# Fitting a minibinder to PTS sugar transporter subunit IIA

Target, PTS sugar transporter subunit IIA from Micrococcaceae: MARRTSSARCGGRWPPPATRTSRSSSAWKSSSRRTSPPTDGSERHTVSDLSLDLHDAGLTTPELVILEMEATSKEDASAQLASRMYEAGRISDLEAFLDQVNSREHQMATGLPGGVGLPHARSQYVNQTSIAVGVTRFGHSLDFGAVDGPATLVLLMATPAQSFSEHLEVLATIARSLFKENFRESLRRAHDAEVIAELINSSLVFFDH

Starting binder, 74 residues: MSLKELFRAIENDESVSDEELWSKFEKFLRELEENGNSEESSEEHEEMFDYLDNFLMKIMQKIHEEAEKAEKLQ

Co-folded model of the target and the binder:
Amino acid sequence: MARRTSSARCGGRWPPPATRTSRSSSAWKSSSRRTSPPTDGSERHTVSDLSLDLHDAGLTTPELVILEMEATSKEDASAQLASRMYEAGRISDLEAFLDQVNSREHQMATGLPGGVGLPHARSQYVNQTSIAVGVTRFGHSLDFGAVDGPATLVLLMATPAQSFSEHLEVLATIARSLFKENFRESLRRAHDAEVIAELINSSLVFFDH
Amino acid sequence: MSLKELFRAIENDESVSDEELWSKFEKFLRELEENGNSEESSEEHEEMFDYLDNFLMKIMQKIHEEAEKAEKLQ
Repeated sequence: MARRTSSARCGGRWPPPATRTSRSSSAWKSSSRRTSPPTDGSERHTVSDLSLDLHDAGLTTPELVILEMEATSKEDASAQLASRMYEAGRISDLEAFLDQVNSREHQMATGLPGGVGLPHARSQYVNQTSIAVGVTRFGHSLDFGAVDGPATLVLLMATPAQSFSEHLEVLATIARSLFKENFRESLRRAHDAEVIAELINSSLVFFDH
Repeated sequence: MSLKELFRAIENDESVSDEELWSKFEKFLRELEENGNSEESSEEHEEMFDYLDNFLMKIMQKIHEEAEKAEKLQ
């Protein structure tokens, strides 16, 4: 906990190498295909090209991660995270996107037990599905409305306005990974942004592939 | 179990398995895609999206709360 991060040579080599980028064993969501509207008739558009799926795009990159985040409110945290998305070219209009995120959060707060906030929006101003991650600095926490207290881990999710199901499926999948205490702690204990990006992207590899 | 019954069970703090919750949610999303026009965003579709988004968050919050309670009872 009180890890000052500075140079603590913990020696603990952390595990989960995100090497399994391939054959994930199963996922009961196969899903959305970005380019195709449904063929009328019914159901089938389950077969999609891997190059079109979320895991190939890298939902999170080190530039979308803020370690030791200092924010004064949940809106400030969302602003800092969305600014990283804007600087990375993931969002075309930062202020308009933030208005949408904050409007959604005020409609119903997104805190999850275990110290997590999950602000999000599906938006015409989002170029590419993205997750930005903030881990708060020691002593800092943000009220996202969870029943067990404030958040020390914030994930901002942004999705393009092209498909309802993509947004809901990504949201459900990341929220399900966040059930796991060891997953949350792996994010909080990560020593650099690359580890966080790998953890997030790996948690979504079972999404369909 | 219908989506209405699932929501009522959650509101009444009834026990529902994680697999059952996910199965019902996926079925609902699929019905939305089949009945809604996925390439357009009518005002009705945007209202349905808001409802589903809020409903998903409520389900996830409840599941997290139940998981925390179960873990502490061990």

The binder's third helix lies along a hydrophobic stretch of the target that includes F164, L168, L171 and F179, bordered by the target's polar R104, H120 and R122. Binder helix 2 adds contacts alongside. All structures and outcomes here are computed rather than measured, and real binding may differ.

## The central site and helix 2

Problem. Binder D53 forms a salt bridge with target R104 and a hydrogen bond to target H120. Does D53E qualify as a predicted improvement?

Solution. It doesn't; predicted binding goes down, and no reliable pose emerges. The charge is unchanged, so the extra methylene probably spoils the polar geometry.

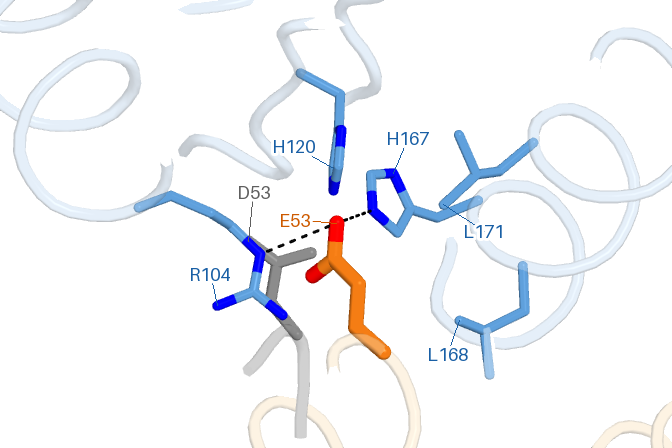
D53E near target R104 and H120, with the old side chain gray, the new one orange and target residues blue. These views use one predicted model apiece and draw its polar contacts as dashes; the text follows the consensus of the predictions, so the two can differ.

Problem. Binder W22 rests against target W28 and A172, while binder E33 has no lasting contact. Do W22F and E33L together leave predicted affinity intact?

Solution. No, predicted affinity drops, and the binder's placement becomes uncertain. This variant cannot separate the effects of the two changes.

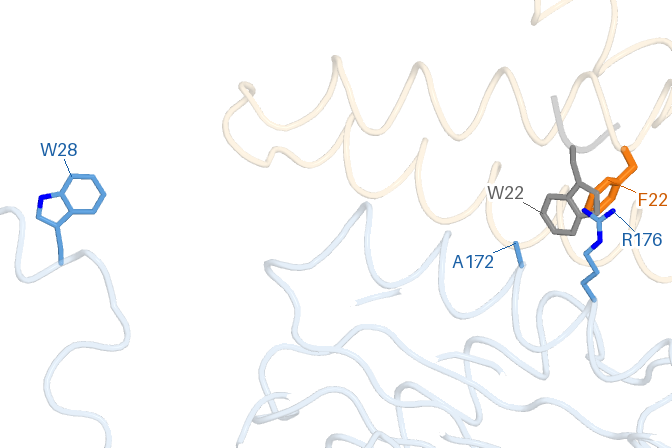
W22F near target W28, A172 and R176.

Problem. Binder L29, in helix 2, touches target L168. Is L29I expected to retain less affinity than the best design so far?

Solution. No, it is expected to retain about the same. Isoleucine still meets L168, suggesting that either aliphatic shape serves. Like every tie, this variant is set aside.

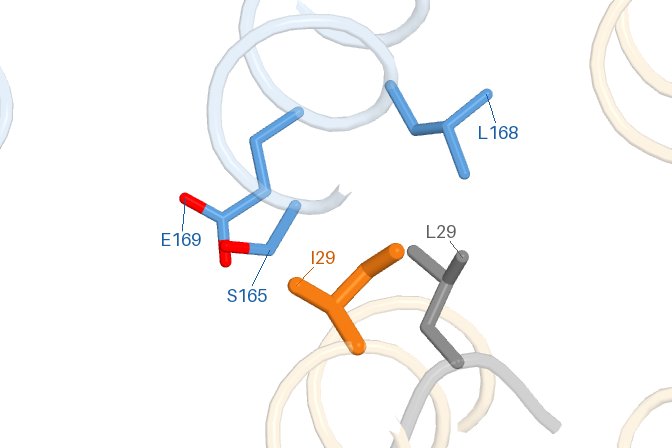
L29I near target S165, L168 and E169.

Problem. Binder N37, in helix 2, has no regular partner on the target. Does N37D hurt predicted binding?

Solution. No, predicted binding is essentially unchanged. Aspartate also finds no partner, which may be why the added charge matters little.

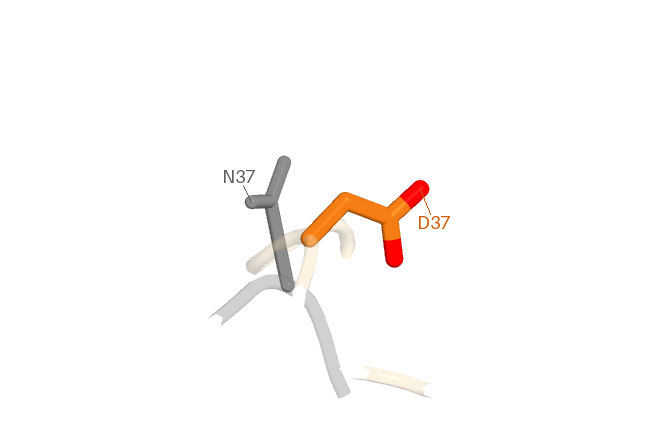
N37D, with the old binder overlaid on the new pose and no target residue close enough to draw.

## Helix 3 and the loop before it

Problem. Binder I63, in helix 3, leans on target F179. If only predicted gains count, does I63V qualify?

Solution. It doesn't; predicted binding is flat. Valine still reaches F179. As the pose shifts, binder F25 meets target A172 and binder L56 leaves target L168, perhaps an even trade.

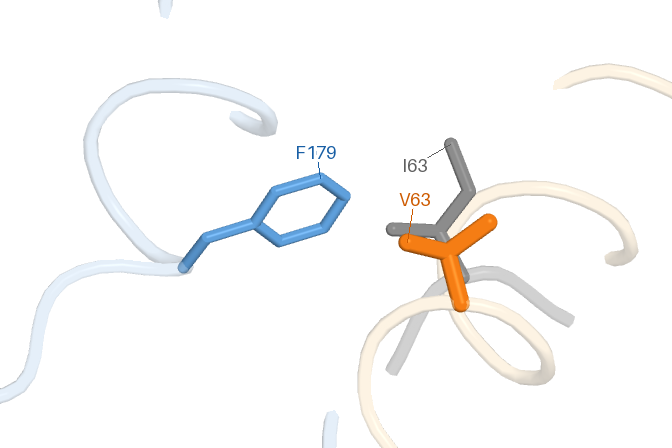
I63V beside target F179, with the old binder overlaid on the new pose.

Problem. Binder loop residue E39 has no lasting contact. Binder H64 touches target L112, P113 and F179 and hydrogen-bonds to the target's A175 backbone. Do E39K and H64I leave modelled affinity intact?

Solution. No, modelled affinity drops. I64 keeps the packing but cannot make that hydrogen bond, and K39 remains unengaged. The lost bond is a plausible cause, though the charge reversal may contribute.

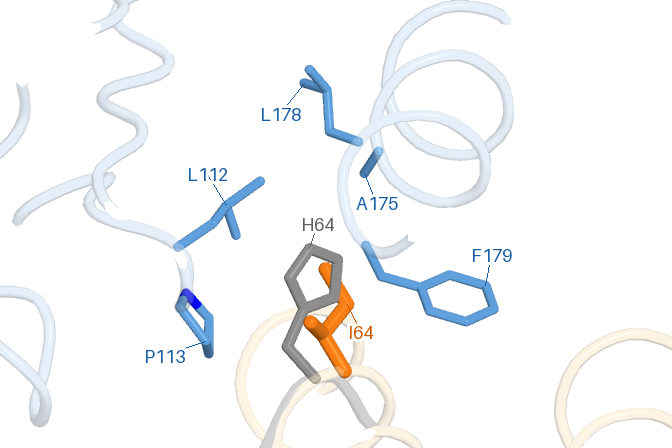
H64I near target L112, P113, A175 and F179.

Problem. Binder L56, in helix 3, nestles among target L168, L171 and A172. Does L56M retain less predicted affinity than the best design so far?

Solution. Yes, it is predicted to retain less, and its pose is unreliable. Branched leucine probably fits this patch better than the longer, more flexible methionine.

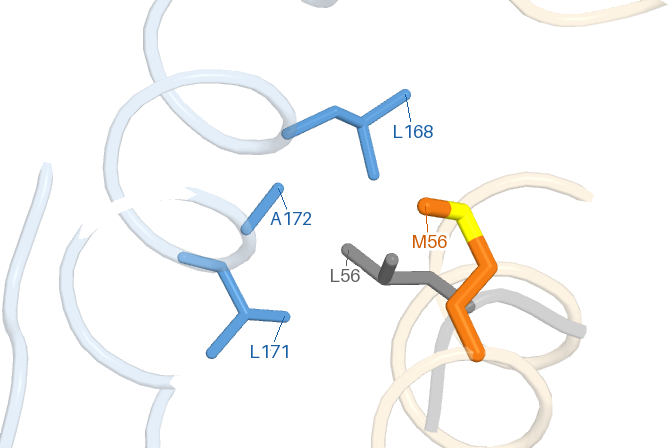
L56M overlaid on the earlier pose, near target L168, L171 and A172.

Problem. Binder E39 makes no persistent contact from its loop. Does E39G hurt computed binding?

Solution. No, computed binding is essentially unchanged. Glycine gains no partner, and binder D53 loses its packing against target R104. This tolerance hints that H64I drives the earlier loss, although glycine does not test a positive charge.

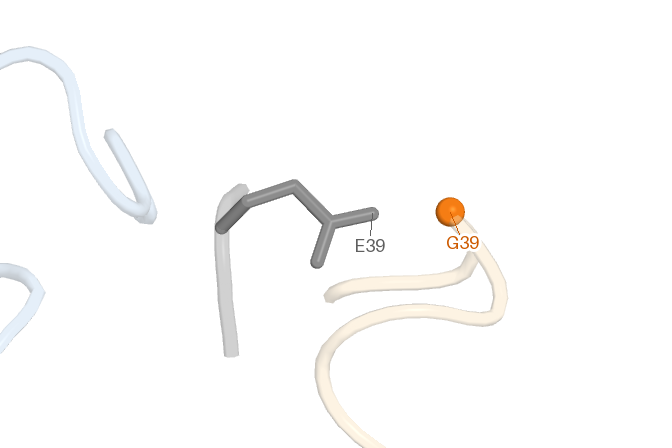
E39G, with the old binder overlaid on the new pose and no target residue within drawing range.

## Around target P113 and F179

Problem. Binder W22 touches target W28 and A172, and binder E68, in helix 3, forms a salt bridge with target R184. Does W22F with E68I qualify as a predicted improvement?

Solution. It qualifies; predicted binding goes up, and both changes are carried forward. F22 lies against target A172 and R176, I68 against target P113, and binder M48 now reaches target F164. The new packing seems to outweigh the lost salt bridge. W22F also appears in a losing pair, and neither change is tested alone, so credit stays with the combination.

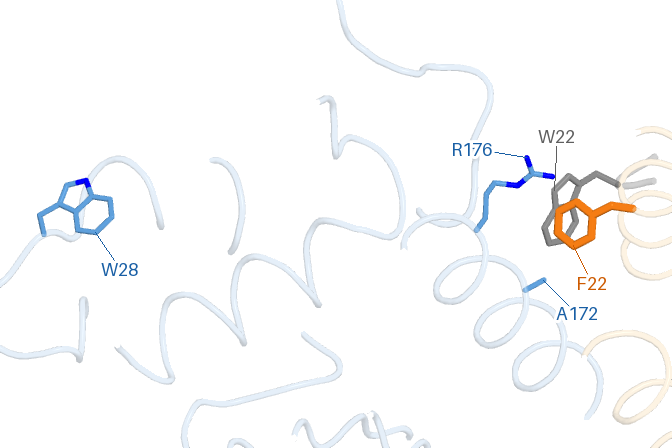
W22F beside target W28, A172 and R176.

Problem. Binder M60, in helix 3, now contacts target A175 and F179. Does M60I leave predicted affinity intact?

Solution. No, predicted affinity actually increases, and M60I is kept. Isoleucine holds A175 and trades F179 for target L112, while binder H64 loses a hydrogen bond to the target's P113 backbone. A compact, branched side chain may suit this nonpolar spot better.

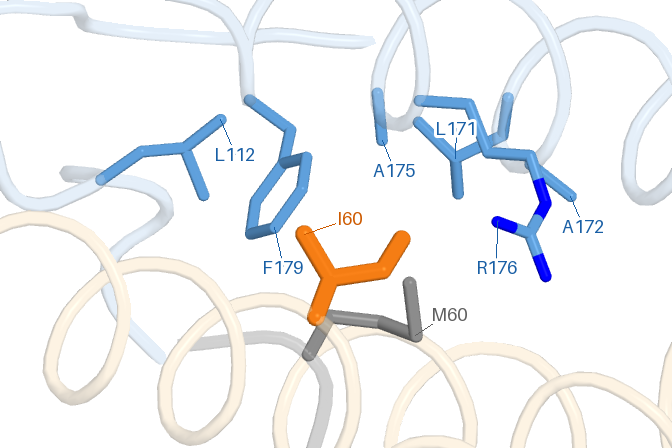
M60I near target L112, A175 and F179.

Problem. Binder E19, in helix 2, only grazes target F179. Is E19M expected to retain less affinity than the best design so far?

Solution. No, it is expected to hold more, and E19M is kept. Binder M19 and F22 both settle against F179, although helix 2 gives up some contacts with target S165 and R176. Methionine likely suits the aromatic ring better than a carboxylate does.

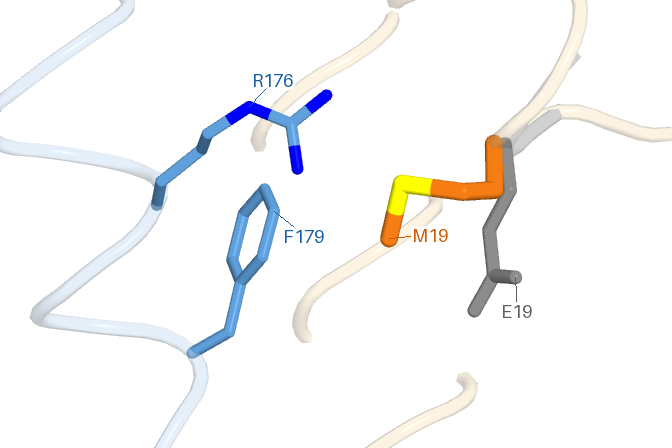
E19M near target R176 and F179, with the old binder overlaid on the new pose.

## The edges of the interface

Problem. Binder F7, in helix 1, now touches target W14. Binder E71 forms a salt bridge with target R184 while lying against the like-charged target E181. Do F7G and E71G hurt predicted binding?

Solution. Yes, predicted binding suffers. Neither glycine engages the target, and binder K4 and M48 also lose W14. Glycine removes side-chain contacts and tends to destabilize helices, so either change could be responsible.

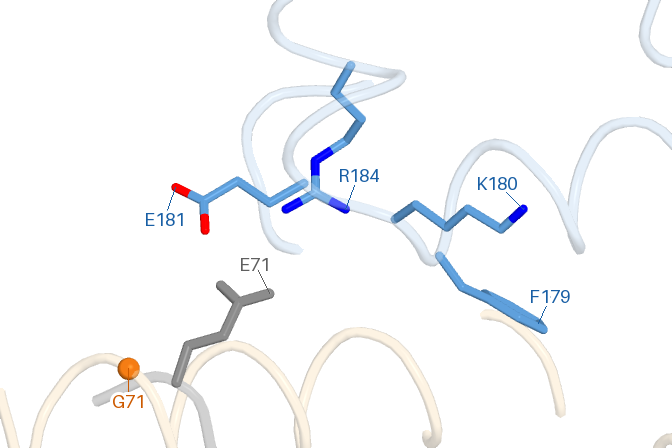
E71G near target E181 and R184.

Problem. Binder Q61, in helix 3, hydrogen-bonds to the backbone of target A109 and G111. If only predicted gains count, does Q61K qualify?

Solution. It doesn't; predicted binding is flat. Lysine keeps the A109 bond and lies against target T110, which may offset losing G111.

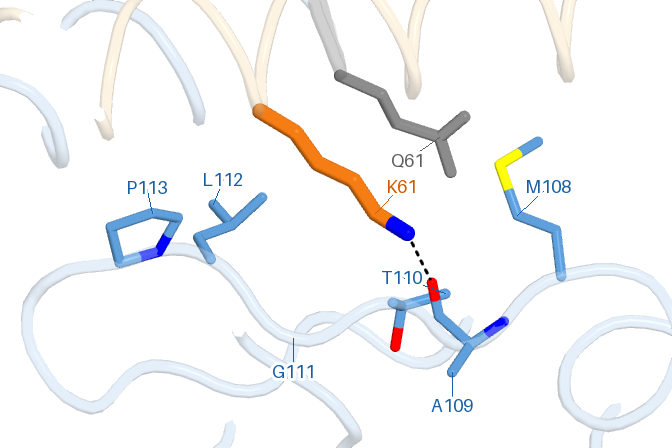
Q61K near target A109, T110 and G111.

Problem. In binder helix 2, L21 has no lasting contact and E33 now sits near the like-charged target E169. Do L21K and E33L leave modelled affinity intact?

Solution. No, modelled affinity drops. L33 meets target S165 and E169, K21 finds no partner, and binder K4, F7 and M48 all lose their packing with target W14. That shift may cost more than the new contacts return.

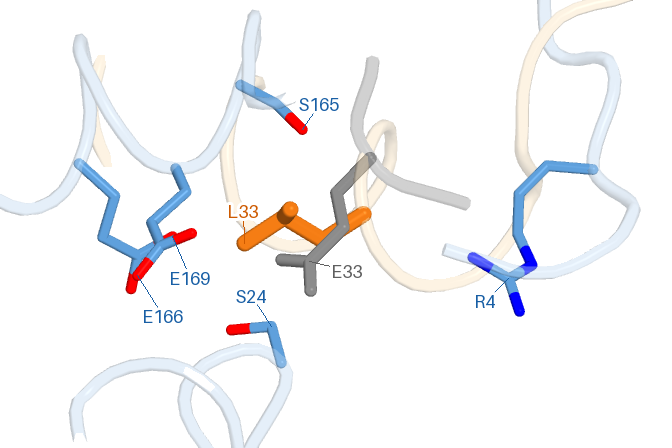
E33L near target S165 and E169, with the old binder overlaid on the new pose.

Problem. Binder S41, in the loop before helix 3, has no regular target partner. Does S41P retain less predicted affinity than the best design so far?

Solution. Yes, it is predicted to retain less. Proline gains no contact, and binder K4, F7 and M48 come away from target W14. Proline's restricted backbone may reshape the loop and move the helices.

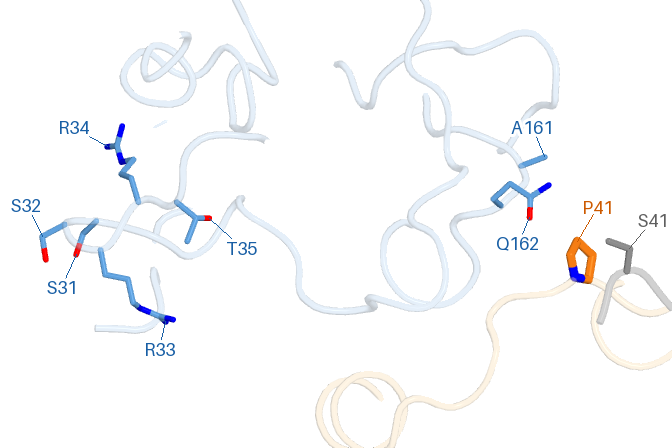
S41P with target S31 to T35, A161 and Q162.

Problem. Binder E33 still lies near target E169. Does E33L alone hurt computed binding?

Solution. Yes, computed binding weakens. Leucine touches target S165 and removes a like-charge pairing, so the contacts do not explain the loss. All three variants containing E33L fare worse, suggesting that it contributes to both paired losses.

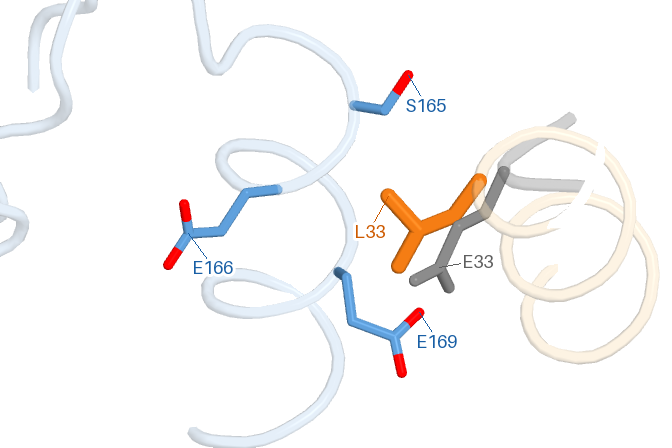
E33L beside target S165, E166 and E169, with the old binder overlaid on the new pose.

## The whole interface

The best design overall carries E19M, W22F, M60I and E68I. It is predicted to bind far better than the start, and its interface is modelled with confidence.

Final binder: MSLKELFRAIENDESVSDMELFSKFEKFLRELEENGNSEESSEEHEEMFDYLDNFLMKIIQKIHEEAIKAEKLQ

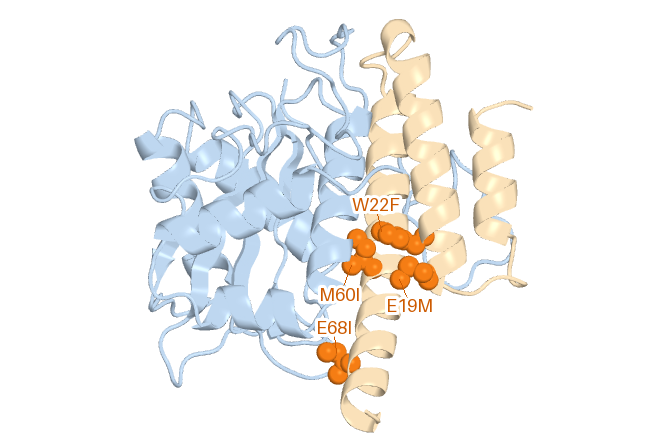
The final complex, with the target pale blue, the binder pale orange and side chains that differ from the start as orange spheres.

The predictions favor a hydrophobic binder face, with F49, L52, L56 and M57 covering target F164, L168 and L171. They favor extending it through aliphatic I60 and I68 toward target L112 and P113, and through nonpolar M19 and aromatic F22 onto target F179. Packing around target W14, involving binder K4, F7 and M48, also appears worth preserving.

Polar groups frame this face in the favored design: binder D53 meets target R104 and H120, binder E46 pairs with target R122, and binder Q61 and H64 hydrogen-bond to the target backbone, with lysine tolerated at 61.

In the binder, the predictions disfavor the longer acid at 53, methionine at 56, leucine at 33 and proline at 41. They also disfavor F7G with E71G, and E39K with H64I, each judged only as a pair.